# Editing a minibinder against a stress-response A/B barrel protein

The target is a stress-response A/B barrel domain-containing protein from the Terrabacteria group.

Target sequence: MSGVTHVVLVQWNADGDRSAEADSLAREHLTKIEGVLSVQSGASVSTEGKEGDFDWMLVVEFRDRESLAAYLPHPSHEPVGQFIGAGSQHVVVFDIDQS

Starting binder: SEEEERELRRRMHQYRMERMDAEIEEYRELIADPGSDLSKTENDIRGSIWESGYIVERTNVPDEYKEQMRELIDEFEELLREVREILNQ

Backbone model:
Amino acid sequence: MSGVTHVVLVQWNADGDRSAEADSLAREHLTKIEGVLSVQSGASVSTEGKEGDFDWMLVVEFRDRESLAAYLPHPSHEPVGQFIGAGSQHVVVFDIDQS
Amino acid sequence: SEEEERELRRRMHQYRMERMDAEIEEYRELIADPGSDLSKTENDIRGSIWESGYIVERTNVPDEYKEQMRELIDEFEELLREVREILNQ
């Protein structure tokens, strides 16, 4: 079974940029979930101007698809999901198999 | 074993619902507290609805827990309406 790369892009709402706290929550909580191999997040460093109005990216690497399937309902995901939901105007999620 | 894995998944969903119940109770306390920031509470309830709805819709939650989770989401939505009514006064 190949691993899975889970990418989340977030545009924060008018209340403000929440990237720093989102970084902290993601690293604190998501690394505790079985099958999560790594957690990376941050703002764009691109100079191309092609971010599509997104402010923040989260990348989670999973051991396999079963680990990804258990991730969203896992209680440790709840603080991160609630925070993103409360602060975001737009969220896009894209998952791929690792080659 | 397969039976042990099903039991662990059941416990995970029950724990999630216990956390949702705890959030509902906390939101009720905040709405009743004249010193609380109701704009922040409104924002946080939206987050709870978004996250809980995503779980019910996007994961393989057993049907018995879907109904219970939907009832808890209905409670979040009632609280959201209450906060918004207060803020609009």

Every structure and binding outcome here comes from prediction, and nothing has been measured.

## R16K and G47Q

Q: Is the R16K, G47Q variant predicted to hold onto the target as well as the starting binder?

A: No, less well, so the start remains our incumbent, the best design so far. In the binder's first helix, R16 hydrogen-bonds to the backbone of target L72, P73 and H74. In its second, G47 grazes target Q82, G85 and A86. The variant cannot be placed reliably. Lysine may lack arginine's spread of hydrogen-bond donors, or glutamine may crowd a space that suits glycine.

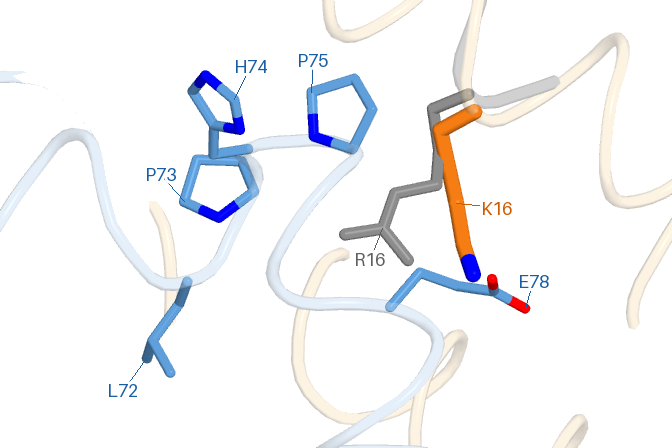
R16K laid onto the earlier pose near target L72, P73, H74 and E78, with the old side chain gray, the new one orange and target residues blue. These views use one predicted model apiece and draw its polar contacts as dashes; a bond that most other predictions lack is treated as absent in the text.

## M12Y and T59A

Q: Gain, loss or no change from M12Y with T59A?

A: A large predicted gain, and both edits enter the incumbent. On the first helix, M12 rests against target P75, whereas tyrosine covers P73, H74 and P75, plausibly because its flat ring suits these cyclic side chains. In the binder's loop, alanine keeps threonine's contact with target P73 but gives up L72. Neither edit can be credited alone.

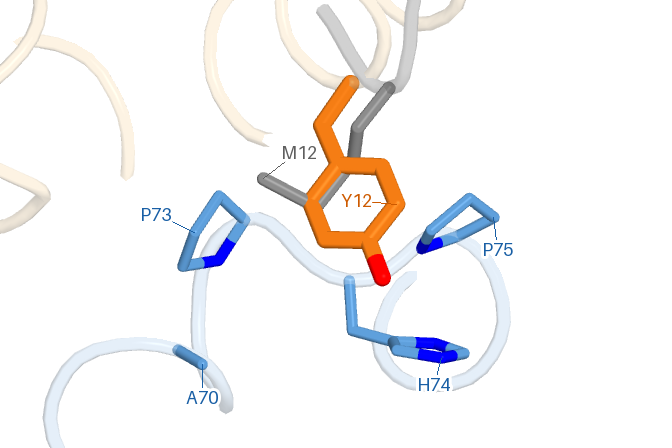
M12Y beside target A70, P73, H74 and P75.

## E5M and Y54M

Q: Is the E5M, Y54M variant predicted to be the better binder here?

A: No, predicted worse, so the incumbent stays. Binder Y54, on the second helix, lies against target L72, while methionine only brushes L72 and V93. On the first helix, M5 skims target E66, where E5 has no stable partner. Losing the ring's packing is the likelier cost.

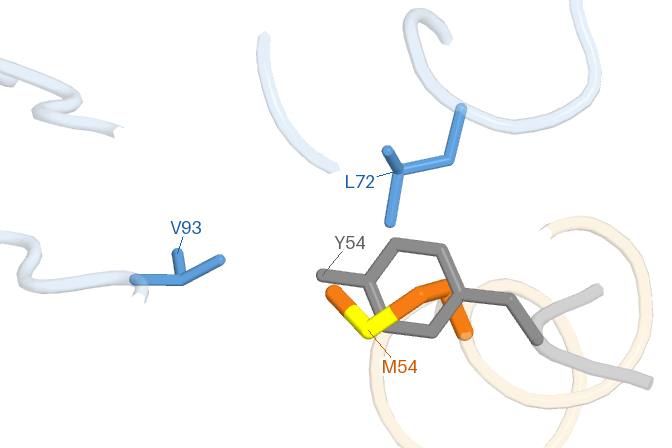
Y54M beside target L72 and V93.

## Y12V and E51H

Q: Say we build Y12V and E51H into the binder. Gain, loss or no real change?

A: A predicted loss, and neither edit is kept. Valine at binder position 12 reaches only target P73, abandoning H74 and P75. On the second helix, H51 preserves glutamate's hydrogen bond to target H77 and adds packing against E78. The shortened reach at 12 may be responsible, although binder R16 and D44 also lose hydrogen bonds.

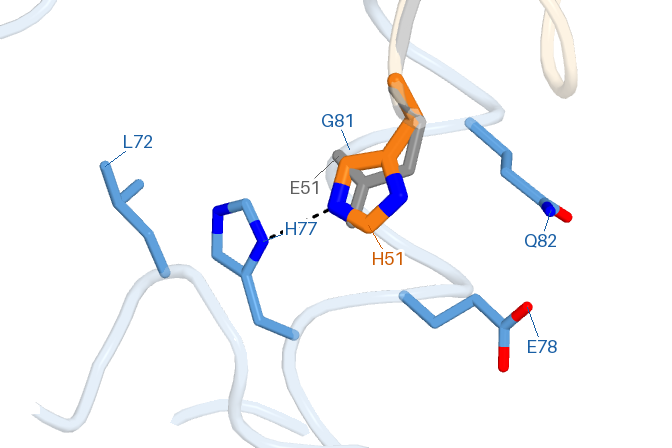
E51H among target H77, E78, G81 and Q82.

## G47S, W50H and Y54W

Q: What would you expect if G47S, W50H and Y54W were applied together?

A: Expect much weaker binding, likely; the incumbent stands. All three sit on the binder's second helix, where W50 covers target G81, G85 and V91, and Y54 meets target L72. No trustworthy complex emerges. Target glycines leave a flat surface that the smaller, more polar histidine may cover poorly, but added bulk at 47 or 54 could also interfere.

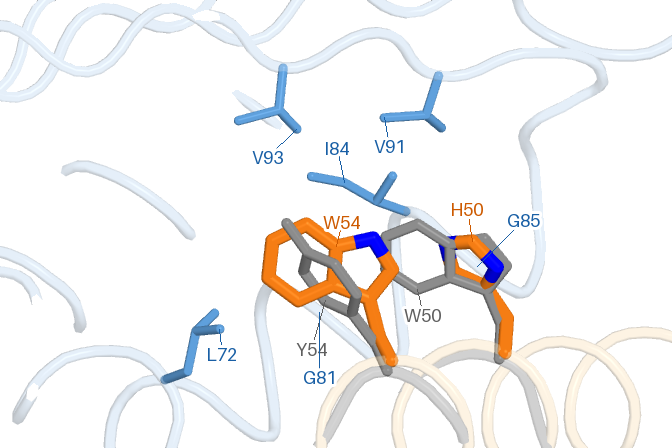
W50H and Y54W laid onto the earlier pose near target L72, G81, G85 and V91.

## D44E and A59G

Q: Does the D44E, A59G variant still hold onto the target as well as before?

A: No, it is predicted to hold on far less well, and we discard it. Binder D44, on the second helix, makes a backbone hydrogen bond with target Q82, and binder A59 leans on target P73. The variant's placement is uncertain. Glycine removes a packing methyl group and may loosen the loop, but the contacts do not explain so large a fall.

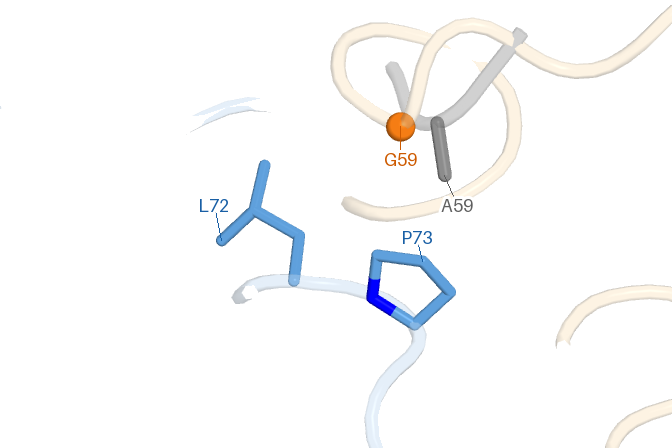
A59G beside target L72 and P73.

## D44T and W50I

Q: Gain, loss or no change from D44T with W50I?

A: A large predicted loss, leaving the incumbent in place. There is no dependable bound arrangement to inspect. Isoleucine is hydrophobic but may lack the breadth to replace tryptophan over target G81, G85 and V91. Both new residues also branch close to the backbone, which could strain the binder's second helix.

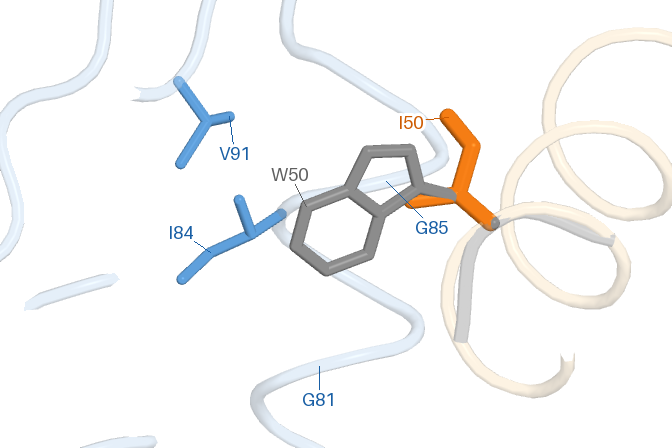
W50I laid onto the earlier pose near target G81, I84, G85 and V91.

## W50D and I55F

Q: Is the W50D, I55F variant predicted to be the better binder?

A: No, predicted far worse, and it is dropped. How it would sit on the target is unclear. Aspartate brings a charge to the nonpolar patch around target V91, where shedding water would probably be costly. Farther along the second helix, phenylalanine may also be too bulky for isoleucine's place against target L72.

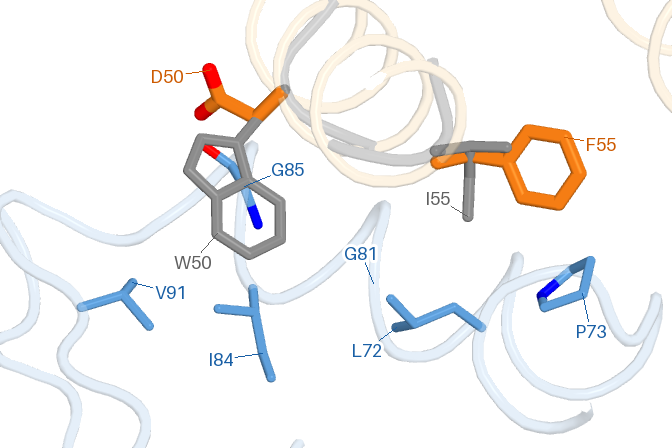
W50D and I55F laid onto the earlier pose near target L72, P73, G85 and V91.

## R9F and Y12M

Q: Say we introduce R9F and Y12M. Gain, loss or no real change in binding?

A: No real change is predicted, so we keep the incumbent. Binder M12 retains target H74 and P75 but lets go of P73. A helical turn away, R9 only skirts target E66, A69 and A70, whereas F9 settles onto P73. One ring may be compensating for the loss of the other.

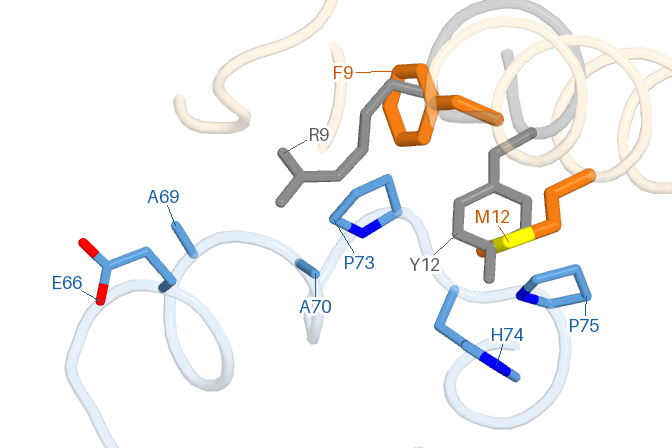
Y12M and R9F near target A70, P73, H74 and P75.

## E5M, H13I and E51Y

Q: What would you expect from applying E5M, H13I and E51Y?

A: Expect much stronger binding, probably; all three edits join the incumbent. Binder Y51 lies across target H77, E78, G81 and Q82, trading glutamate's hydrogen bond to H77 for one to the backbone of L72. The edit also removes a negative charge near target E78, which now forms a salt bridge with binder R16, as R16 gives up its own bond to L72.

On the first helix, I13 meets target P73 just as histidine does, and M5 grazes target E66 and A70. The contacts point toward tyrosine as the main contributor, but no variant isolates it.

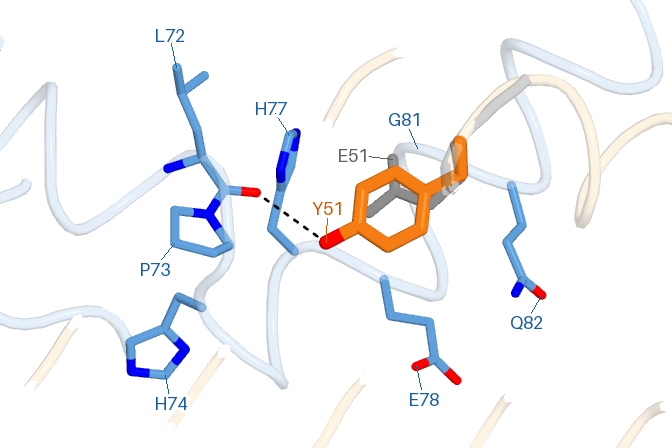
E51Y among target L72, H77, E78, G81 and Q82.

## M5R and W50S

Q: Does the M5R, W50S variant hold on as well as the incumbent?

A: No, its predicted hold is weaker, and neither edit stays. Binder R5 turns a glancing contact with target E66 into a salt bridge, but S50 keeps only target G85 and loses V91. The new charge pair apparently cannot repay the lost nonpolar cover.

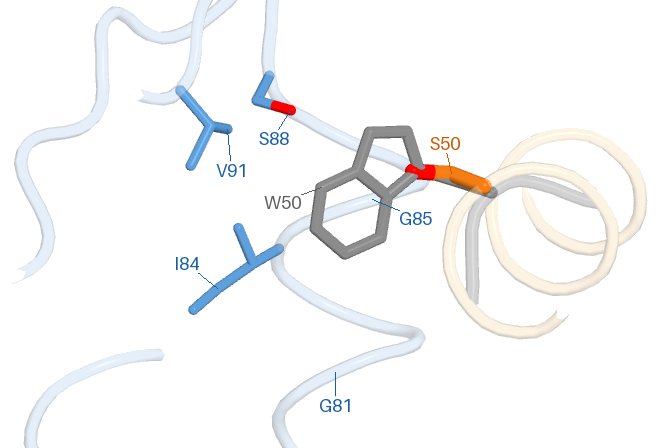
W50S near target G81, G85 and V91.

## Y12T, R46L and Y51A

Q: Gain, loss or no change from Y12T, R46L and Y51A?

A: A large predicted loss; the incumbent is unchanged. The edits strip away the rings covering target P73 to P75 and the neighboring helix. They also remove R46, on the binder's second helix, which forms a salt bridge with target D15 and hydrogen-bonds to the backbone of A86. Leucine's side chain can do neither. With no credible complex, we cannot divide the blame.

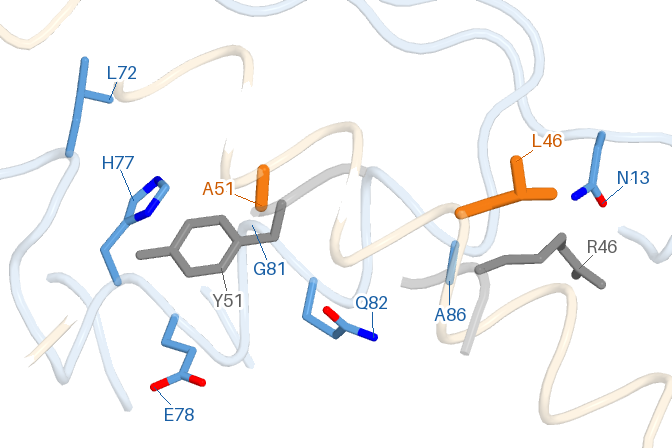
Y51A and R46L near target L72, H77, Q82 and A86.

## E2Y and Y51V

Q: Is the E2Y, Y51V variant predicted to be the better binder here?

A: No, predicted worse, so we set it aside. Binder V51 still meets target G81 and Q82 but loses H77, E78 and the hydrogen bond to L72. At the start of the first helix, Y2 makes fuller contact with target E66 than glutamate does. Valine's short reach probably outweighs that addition.

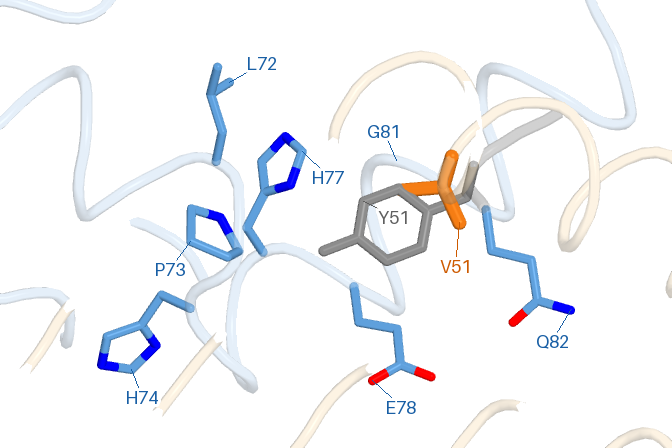
Y51V among target L72, H77, E78, G81 and Q82.

## W50F and Y51M

Q: Say we put W50F and Y51M into the binder. Gain, loss or no real change?

A: No real change in predicted binding, and the incumbent remains. Like tryptophan, F50 covers target G85 and V91. M51 reaches target H77, G81 and Q82, though it loses E78 and the bond to L72. This suggests that tyrosine's hydroxyl is dispensable when enough packing survives, although new hydrogen bonds from binder Y12 and R16 may compensate.

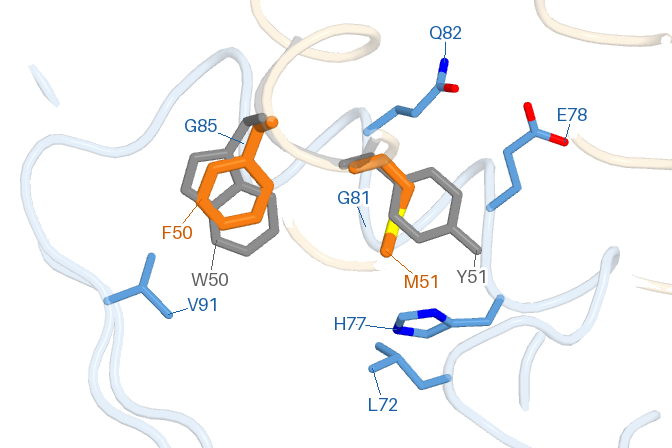
Y51M and W50F near target H77, G81, Q82, G85 and V91.

## Y15E, N43G and N60E

Q: What would you expect if the binder carried Y15E, N43G and N60E?

A: Expect weaker binding, likely; none is carried forward. On the first helix, E15 loses tyrosine's contact with target P75. On the second, G43 loses asparagine's hydrogen bond to target R18 and merely brushes A86. E60, in the binder's loop, scarcely reaches target A69, while neighboring A59 slips off target P73. Any of these losses could matter.

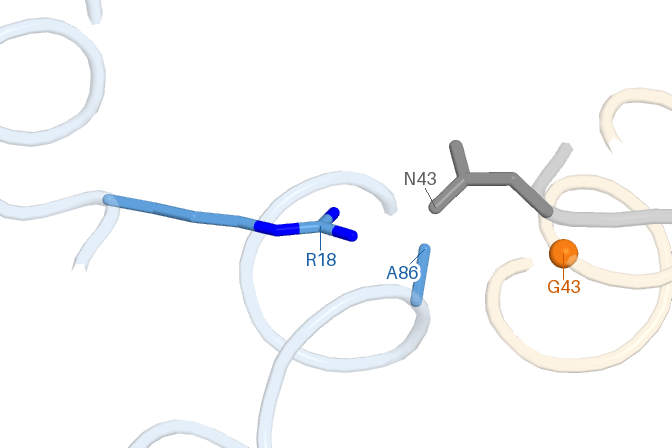
N43G beside target R18 and A86.

## Y12R, S48Q and Y54L

Q: With Y12R, S48Q and Y54L, does the binder still hold on as well?

A: No, less well in the prediction, so the incumbent stays. Binder R12 keeps target H74 and P75 but misses P73. On the second helix, Q48 engages target Q82 more fully than serine, and L54 still meets target L72. Uncovering P73 is a plausible cost, though leucine may also be an imperfect substitute for a ring.

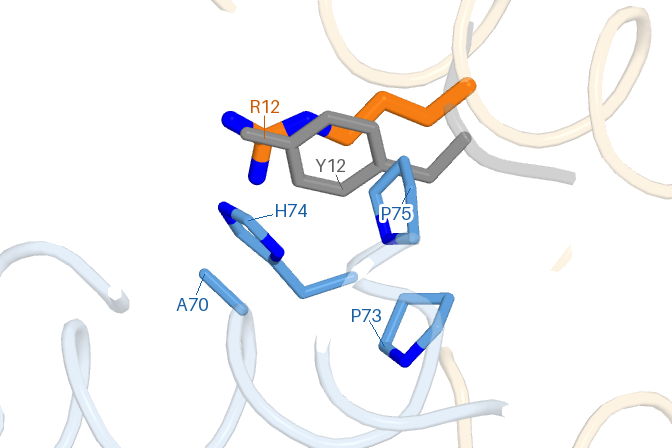
Y12R beside target A70, P73, H74 and P75.

## R16M and G47S

Q: Gain, loss or no change from R16M with G47S?

A: A large predicted loss, and both edits are dropped. Binder S47 gains hydrogen bonds to the backbone of target Q82 and A86. However, M16 forfeits the salt bridge to target E78 and finds no lasting partner, and binder N43 loses target R18. The missing charge may dominate, or serine may disturb the close approach that glycine allows. New hydrogen bonds do not guarantee a better design.

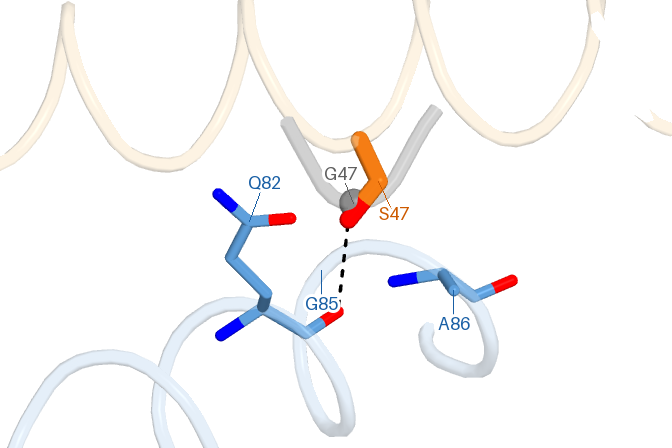
G47S beside target Q82, G85 and A86.

## E2R and L8K

Q: Is the E2R, L8K variant predicted to be the better binder?

A: Yes, predicted better, and it becomes the incumbent. Both edits lie early in the first helix. R2 rests against target E66, which glutamate only grazes, and K8 forms a salt bridge with target E34, where leucine has no steady contact. Binder Y12 also picks up target A70. Positive charge plausibly suits this acidic edge of the site.

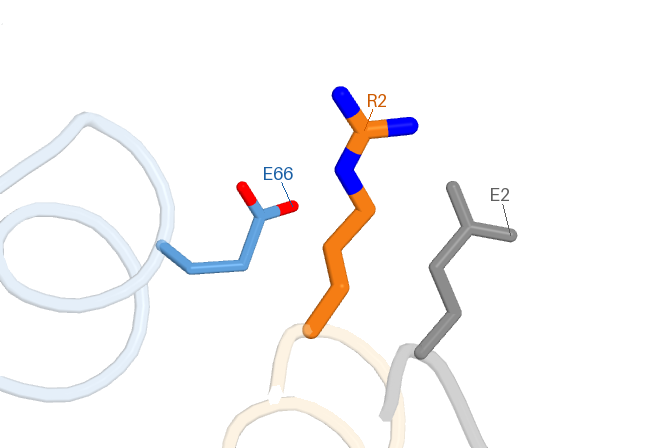
E2R beside target E66.

## N60Y and E64D

Q: Say we add N60Y and E64D. Gain, loss or no real change in binding?

A: A large predicted loss, so the incumbent stands. In the binder's loop, Y60 lightly touches target A69 and P73, where asparagine has no stable contact. Position 64, on the third helix, has no steady partner before or after. Binder N43 loses its hydrogen bond to target R18, but others appear, and the contacts do not account for the drop.

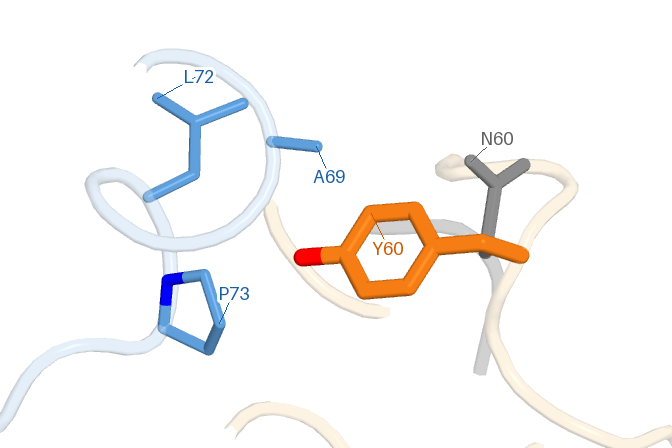
N60Y near target A69, L72 and P73.

## The overall best design

The best design carries E2R, E5M, L8K, M12Y, H13I, E51Y and T59A. It is predicted to bind far better than the start, with a confidently modelled interface.

Final binder: SREEMREKRRRYIQYRMERMDAEIEEYRELIADPGSDLSKTENDIRGSIWYSGYIVERANVPDEYKEQMRELIDEFEELLREVREILNQ

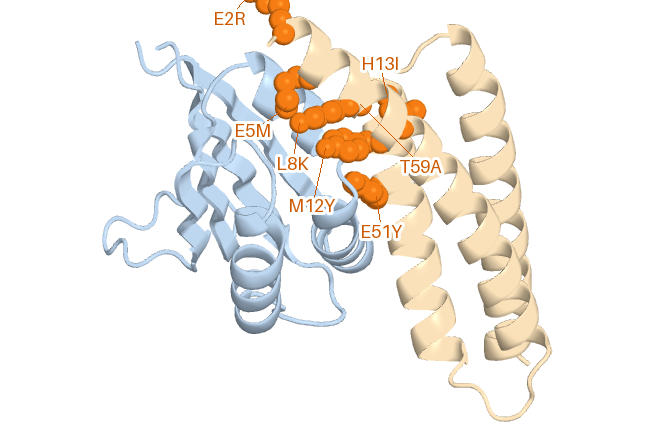
The whole final complex, with the target pale blue, the binder pale orange and side chains that differ from the start as orange spheres.

## What this target wants from a binder

Because every variant combines edits, preferences at single positions are inferences. The predictions favor broad side chains at the center of the interface. Binder position 50 suits an aromatic ring, tryptophan or phenylalanine, over target G85 and V91. Position 51 suits a long, uncharged residue, tyrosine or methionine, spanning target H77, G81 and Q82. Tyrosine at 12 covers target P73 to P75, although methionine is comparable when paired with phenylalanine at 9. Binder I13, Y15, Y54, I55 and A59 complete the packing around target L72, P73 and P75.

Around that center, the predictions favor positive charges facing the target's acids: binder R16 and R19 at target E78, R2 and R6 at target E66, K8 at target E34, and R46 at target D15. Binder N43 adds a hydrogen bond to target R18.

They disfavor small or polar replacements at binder position 50, short side chains at 12 or 51, and giving up R16. Every variant that replaces G47, D44, Y54 or N60 also fares worse, so these are best left alone. Above all, the predictions favor adding contacts at the edges while keeping the central packing intact.